Student: The target is an ArsR family transcriptional regulator from Candidatus Hadarchaeia, possibly just one domain: MDEISMIHEAAKILGIKSTGKRILDLLVRTEKRLTVAEIVAGTKRSERAVKEHLKRLVDLKLVQREISVTERGRLAYRYFRLHSDDFLKAVKREVLRRLHKLKKSRGEN

The starting binder is a nanobody, numbered sequentially rather than by an antibody scheme: QVQLQESGGGLVQAGGSLRLSCAASGTFFSGRIVGWYRQAPGKQREWVAGISSDGLTLYADFVKGRFTISRDNAKNTVFLQMNSLKPEDTAVYYCNRRRPDGEPDDGPWGKGTQVTVSS

In silico complex, binder last:
Amino acid sequence: MDEISMIHEAAKILGIKSTGKRILDLLVRTEKRLTVAEIVAGTKRSERAVKEHLKRLVDLKLVQREISVTERGRLAYRYFRLHSDDFLKAVKREVLRRLHKLKKSRGEN
Amino acid sequence: QVQLQESGGGLVQAGGSLRLSCAASGTFFSGRIVGWYRQAPGKQREWVAGISSDGLTLYADFVKGRFTISRDNAKNTVFLQMNSLKPEDTAVYYCNRRRPDGEPDDGPWGKGTQVTVSS
């Protein structure tokens, strides 16, 4: 299984929807550190949708971010991919977290 | 109206240290990237350092290694530890949350805190 196919299968397992999938695909294909504006342009999705999905992907630790300075001298986040091993570790961690949550909902600690 | 309160400035000899503090009213910094800026007489305000809500940091090239930015999210406060100060660091220092590109830089700004480094 190639890297893109693996990332898409893992995204399906986690229920990552079409905008989140487009973001992951863009970051993997470009291997660049992109601002929200660049991701909006590259995914052709609304800024609101991109921001919502980026927040989710960062919270899941499937996407990383850093602070940068734009050409206009303003502070901004740039978002970038995890490489395959780290991505799979993050997917495994999230699956285990969901299984633990299911265990608690049955009244077990 | 947002209140921004910078403090901790003063007169110090070259090579000395100062610790600046910046408190904001309400939740002005909550979830935001916050920066320190400085303005020397006759010059434009320039960025010094930035910190995200989860502790990611970035520094201007001229300050790298000498200053450390930190924050206390519970107190809506940001700090700048300034070591190895040089006369060229003399300026009024300001804090503020980031502004996206395309938005004017018209405020709010605090009064700032004066840092004067004698040679």

Where does it sit?

Tutor: Along the target's strands, from R65 to Y77. Binder I33, W47, L56 and L58 meet a largely hydrophobic patch containing target I67, V69, L75 and Y77, while CDR3 lies by target R74. All structures and binding effects here are computational predictions, not experimental measurements.

Student: Does L58I, in CDR2, make the binder less effective?

Tutor: No, it is predicted to be more effective. Both side chains rest against target I67 and S68. Isoleucine branches nearer the backbone, but the unchanged contacts don't explain the gain. This becomes the parent sequence, on which further changes build.

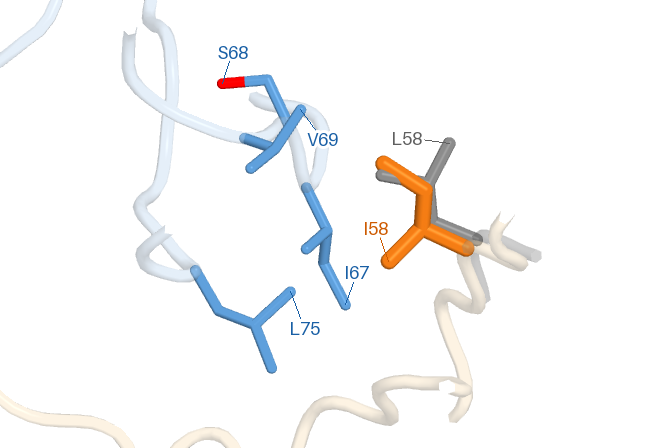
L58I beside target I67, S68, V69 and L75, with the old side chain gray, the new one orange and target residues blue. Here and below, any dashes link polar atoms that lie close in one sampled model; a bond that most other predictions lack is treated as absent in the text.

Student: Does S53P, in CDR2, hurt binding?

Tutor: Yes, predicted binding suffers badly. The serine only grazes target Y77, yet with proline the binder cannot be placed reliably. Proline restricts the backbone, which may not suit this particular parent sequence. The change is dropped.

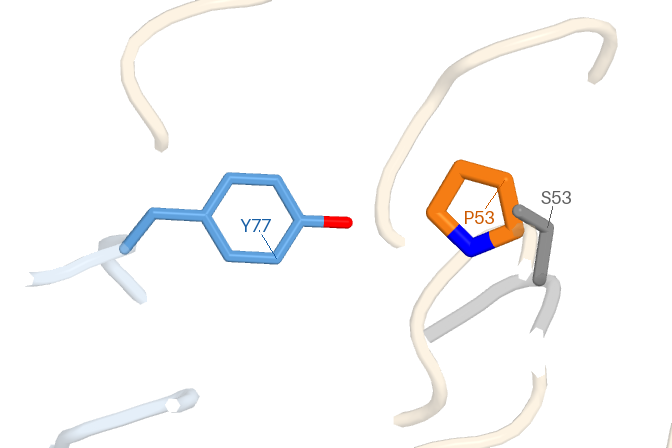
S53P near target Y77.

Student: Summarise the binding consequence of R98N/R99E, in CDR3.

Tutor: Enhanced binding is predicted, so this becomes the parent sequence. N98 keeps the arginine's hydrogen bond to the backbone of target L75, while E99 loses a faint touch on target R74. The pose shifts: binder Y37 gains hydrogen bonds to R74 and the L75 backbone, and binder P100 and D101 lose theirs to R74 and target T70. Less positive charge near R74 may help, but neither change can be credited alone.

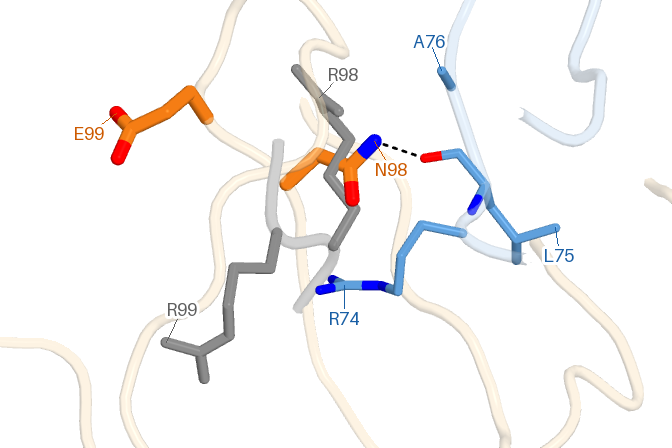
R98N/R99E with target R74, L75 and A76.

Student: On this parent sequence, does S53P make the binder less effective?

Tutor: No, it is predicted to be about equally effective, and is not kept. Proline brushes target Y77 as serine does. Binder E103 gains contact with target V36, while binder S52 and L56 lose some of theirs. The proline's effect apparently depends on the surrounding sequence.

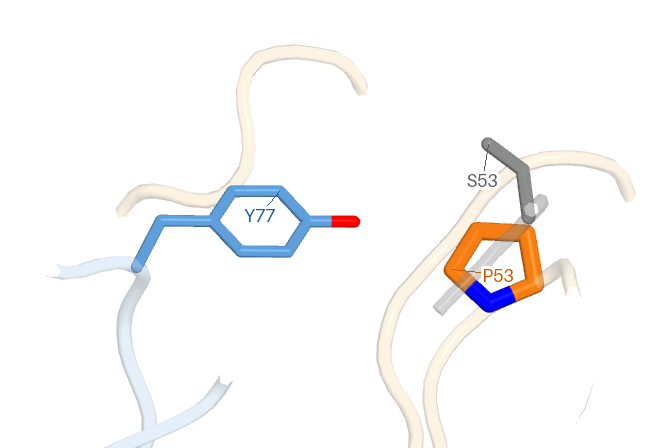
S53P beside target Y77.

Student: Does D54E/D106E, in CDR2 and CDR3, hurt binding?

Tutor: No, predicted binding is essentially unchanged. The longer E54 forms a salt bridge with target R65, which D54 only skims, but E106 loses the aspartate's bridge to target R74. Binder L56 also loses contacts. Gains and losses may cancel, and the parent sequence stays.

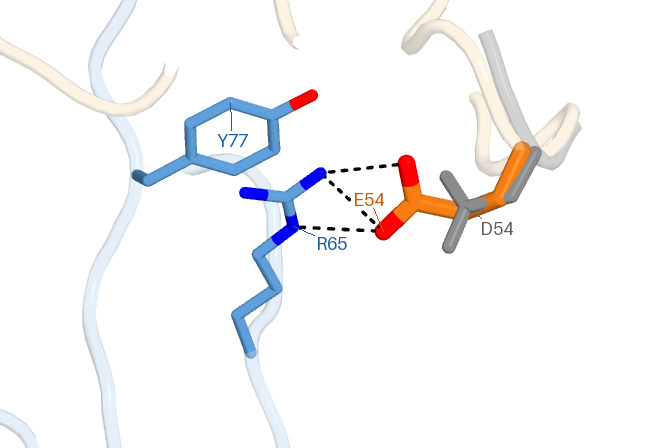
D54E near target R65 and Y77.

Student: What is the binding consequence of G35R, in CDR1?

Tutor: Sharply reduced binding is predicted, so glycine stays. It lies just within reach of target L75, and with arginine no credible complex emerges. There is probably too little room for a long side chain.

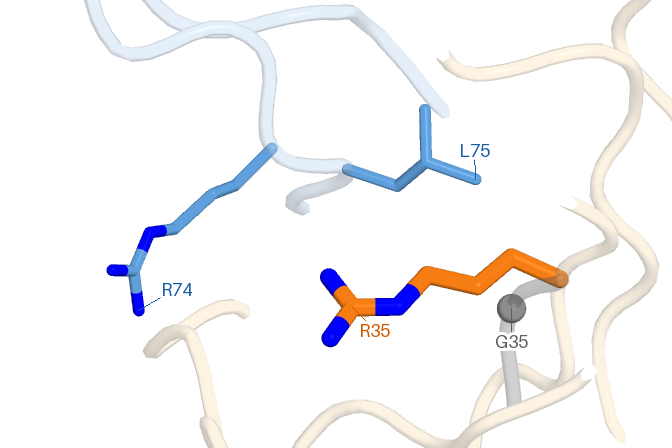
G35R with target R74 and L75.

Student: Does S52Y, in CDR2, make the binder less effective?

Tutor: Yes, far less effective in the prediction, and it is discarded. The small serine nestles against target I67 and Y77, whereas the tyrosine design finds no dependable placement. The ring likely crowds that space.

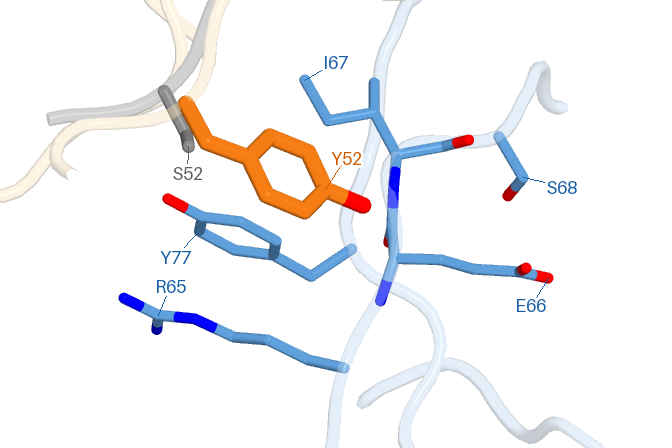
S52Y laid onto the earlier design's pose, with target R65, I67 and Y77.

Student: Does S30R, in CDR1, hurt binding?

Tutor: No, computed binding is essentially unchanged, and the parent sequence stays. Neither side chain contacts the target consistently, which probably explains the tolerance, although some contacts shift elsewhere.

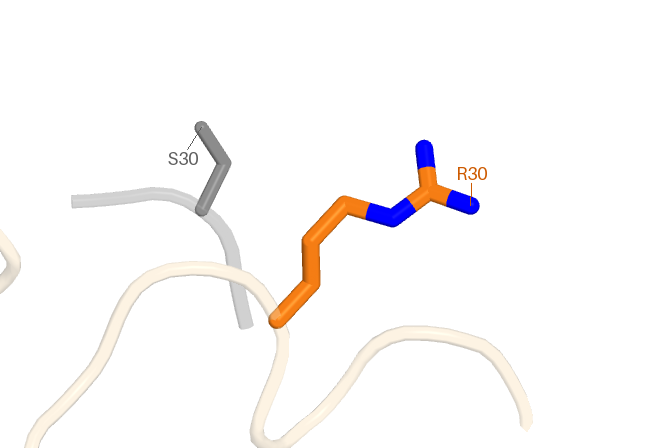
S30R, with no target residue close enough to be drawn.

Student: Summarise the effect of R32L/E103V, in CDR1 and CDR3.

Tutor: Reduced binding is predicted, so both are dropped. R32 lightly touches target Y77, and E103 target V36, A37 and E47; their hydrophobic replacements engage nothing steadily. Binder P100 gains a backbone hydrogen bond with Y77, but binder Y37 loses its hold on target L75, which may matter more.

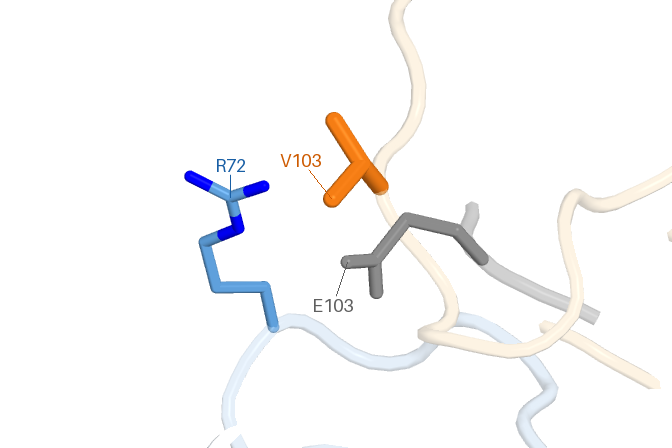
E103V near target R72, with the old binder laid onto the new pose.

Student: Does I33S/I58V, in CDR1 and CDR2, make the binder less effective?

Tutor: Yes, it is predicted to be much less effective, with no trustworthy pose, and is set aside. I33 covers target I67, L75, A76 and Y77, and I58 meets I67 and S68. Shrinking both probably strips away hydrophobic contact, though their shares cannot be separated.

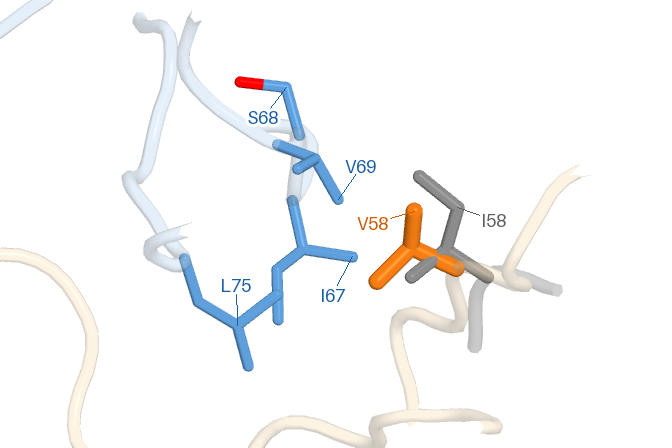
I58V with target I67, S68, V69 and L75.

Student: Does D101E/P104L, in CDR3, hurt binding?

Tutor: Yes, it hurts predicted binding and is not kept. Position 101 trades a backbone hydrogen bond to target Y79 for contact with target V36 and a salt bridge to K51, but approaches the like-charged E47. L104 exchanges proline's contacts with target T70, R74 and A76 for a backbone hydrogen bond to R72. Binder Y37 also lets go of target L75. Those costs may outweigh the new bridge.

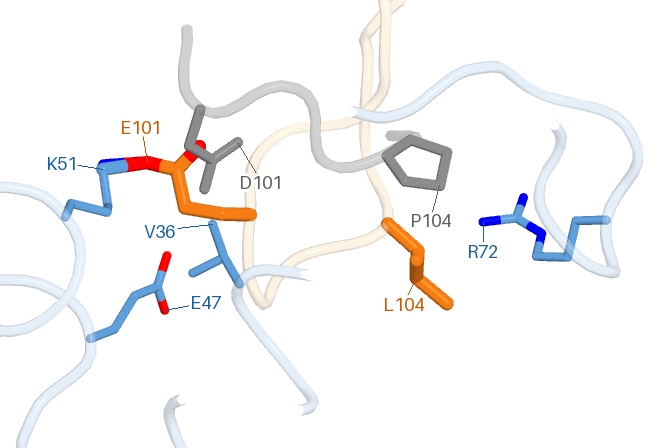
D101E/P104L with target V36, E47, K51 and R72, the old binder laid onto the new pose.

Student: What is the consequence of S30R/R32Y/D54G, in CDR1 and CDR2?

Tutor: Unaltered binding is predicted, so the parent sequence stays. None of the new residues holds the target, and the old ones at most graze target R65 or Y77, suggesting peripheral positions. Elsewhere, binder S53 gains a hydrogen bond to Y77 while binder S52 loses contact with it.

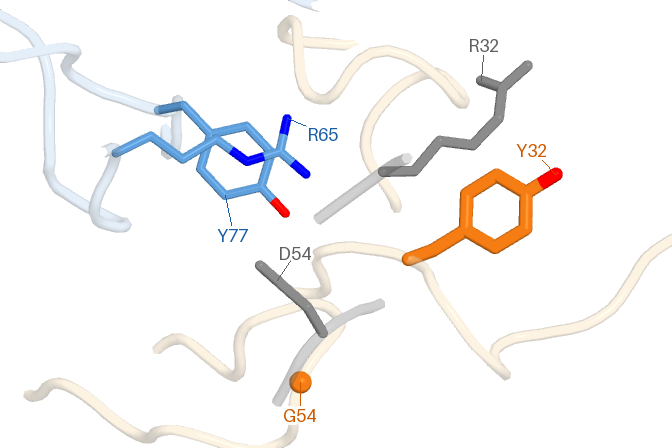
D54G and R32Y near target R65 and Y77.

Student: Does L56I/D101Q, in CDR2 and CDR3, make the binder less effective?

Tutor: Yes, far less effective as modelled, and both are dropped. L56 lies along target R65, E66 and I67, whereas isoleucine scarcely reaches I67. Q101 loses the backbone hydrogen bond to target Y79 and meets V36 and K51, with no charge for a salt bridge. Binder Y37 again parts from target L75. Either change could be responsible.

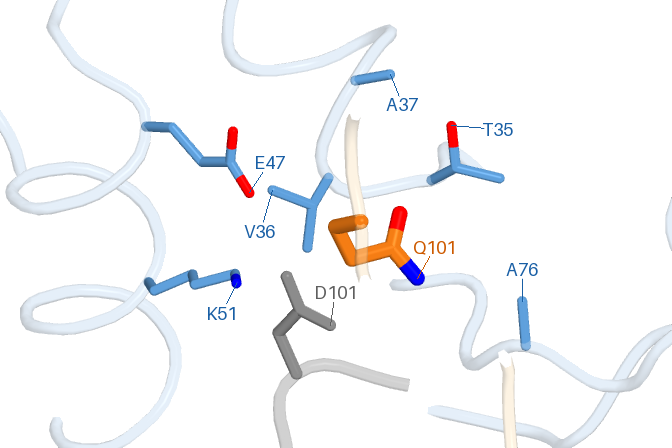
D101Q with target V36, E47 and K51, the old binder laid onto the new pose.

Student: Does the reversion I58L hurt binding?

Tutor: No, predicted binding is essentially unchanged, and isoleucine stays. Both residues meet target I67 and S68, though binder D106 loses its salt bridge to target R74. Isoleucine's earlier advantage therefore seems to depend on context.

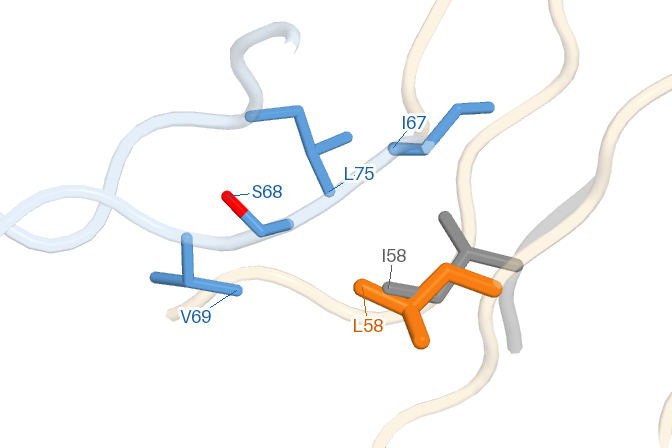
I58L beside target I67, S68, V69 and L75.

Student: Summarise the binding consequence of S30R/S53P/D54G.

Tutor: Enhanced binding is predicted, making this the parent sequence. R30 stays clear of the target, P53 skims target Y77, and G54 gives up faint contacts with R65 and Y77. Binder I58 and N98 now press against target L75, and binder E103 against V36, while binder I33, Y37 and S52 each lose some contact. Neither S30R nor S53P helps alone, so the combination may matter, perhaps through a rigid proline and flexible glycine reshaping the CDR2 turn.

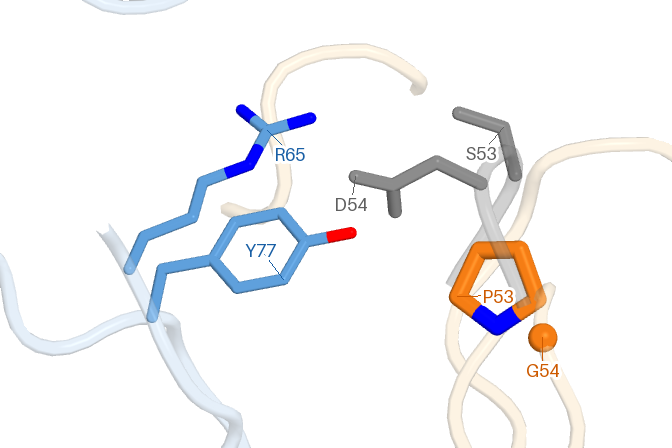
S53P and D54G near target R65 and Y77.

Student: Does R32Y/N98Q/E103D, in CDR1 and CDR3, make the binder less effective?

Tutor: Yes, it is predicted to be much less effective, and is discarded. Position 32 stays out of contact. Q98 keeps the hydrogen bond to the target's L75 backbone and adds one to R74, but the shorter D103 leaves target V36. Binder D101 loses a salt bridge to target K51, and binder I33 and I58 lose contact with Y77 and L75 respectively. The added bonding apparently cannot compensate.

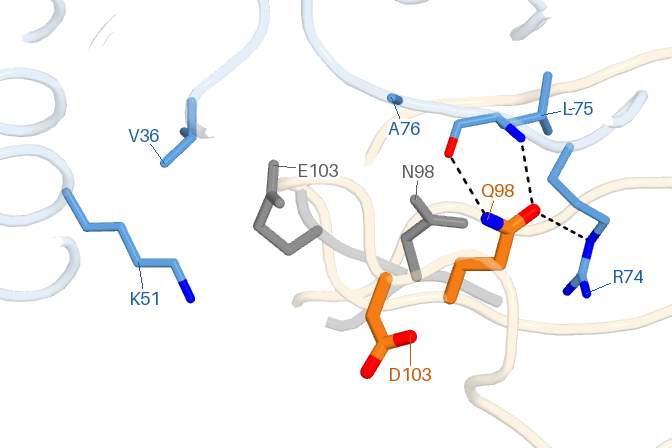
N98Q and E103D with target V36, K51, R74 and L75.

Student: Does N98P, in CDR3, hurt binding?

Tutor: Yes, severely in the prediction, leaving no reliable pose, so asparagine stays. N98 touches target L75 and hydrogen-bonds to its backbone, as arginine and glutamine also do here. Proline cannot donate a hydrogen bond and may distort the loop.

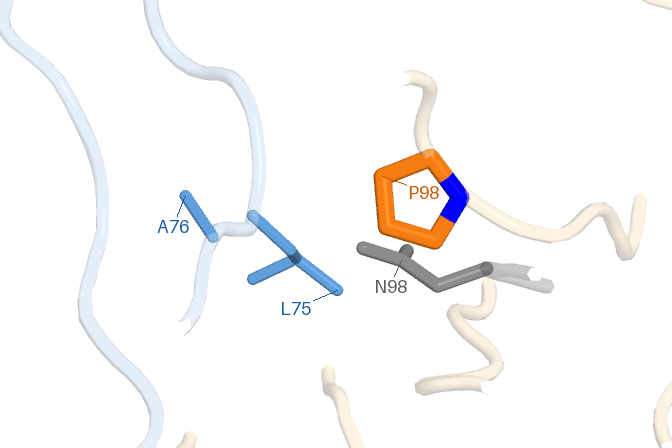
N98P beside target L75 and A76.

Student: What is the binding consequence of G35L, in CDR1?

Tutor: Greatly reduced binding is predicted, and glycine stays. It sits just beside target L75, and the leucine design cannot be placed with confidence. Since arginine fares similarly, bulk seems a likelier cause than charge.

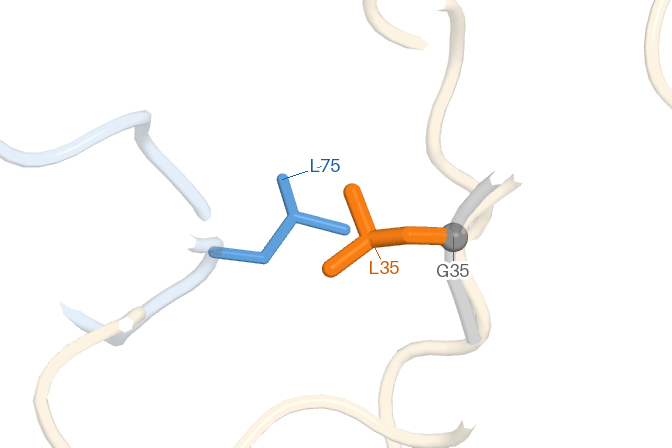
G35L laid onto the earlier design's pose, with target L75.

Student: Which design is best overall?

Tutor: The one carrying S30R/S53P/D54G/L58I/R98N/R99E. It is predicted to bind far better than the start, though its modelled interface is only moderately confident: QVQLQESGGGLVQAGGSLRLSCAASGTFFRGRIVGWYRQAPGKQREWVAGISPGGLTIYADFVKGRFTISRDNAKNTVFLQMNSLKPEDTAVYYCNRNEPDGEPDDGPWGKGTQVTVSS

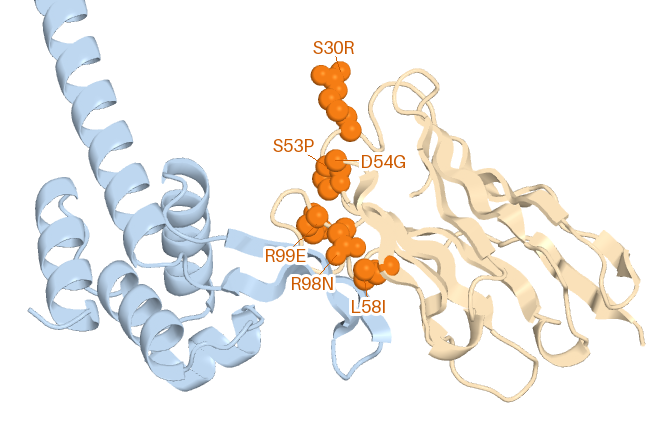
The final complex, with the target pale blue, the binder pale orange and side chains that differ from the start as orange spheres.

Student: What does this target want from a binder?

Tutor: The predictions favor hydrophobic cover for target I67, V69, L75 and Y77, supplied by binder I33, framework W47, and isoleucine or leucine at 58. They favor hydrogen bonds to the L75 backbone from binder N98 and framework Y37, with Y37, P104 and W109 lying against target R74. At the target's helices, binder D101 pairs with K51 and E103 rests on V36, although the acidic E47 is close by.

They also favor keeping binder G35 and S52 small. Binder positions 30 and 54 are more tolerant, and proline at 53 suits only some sequences. Avoid proline at 98, shrinking 33 and 58 together, and changes that win a new polar contact while loosening the hold on target L75.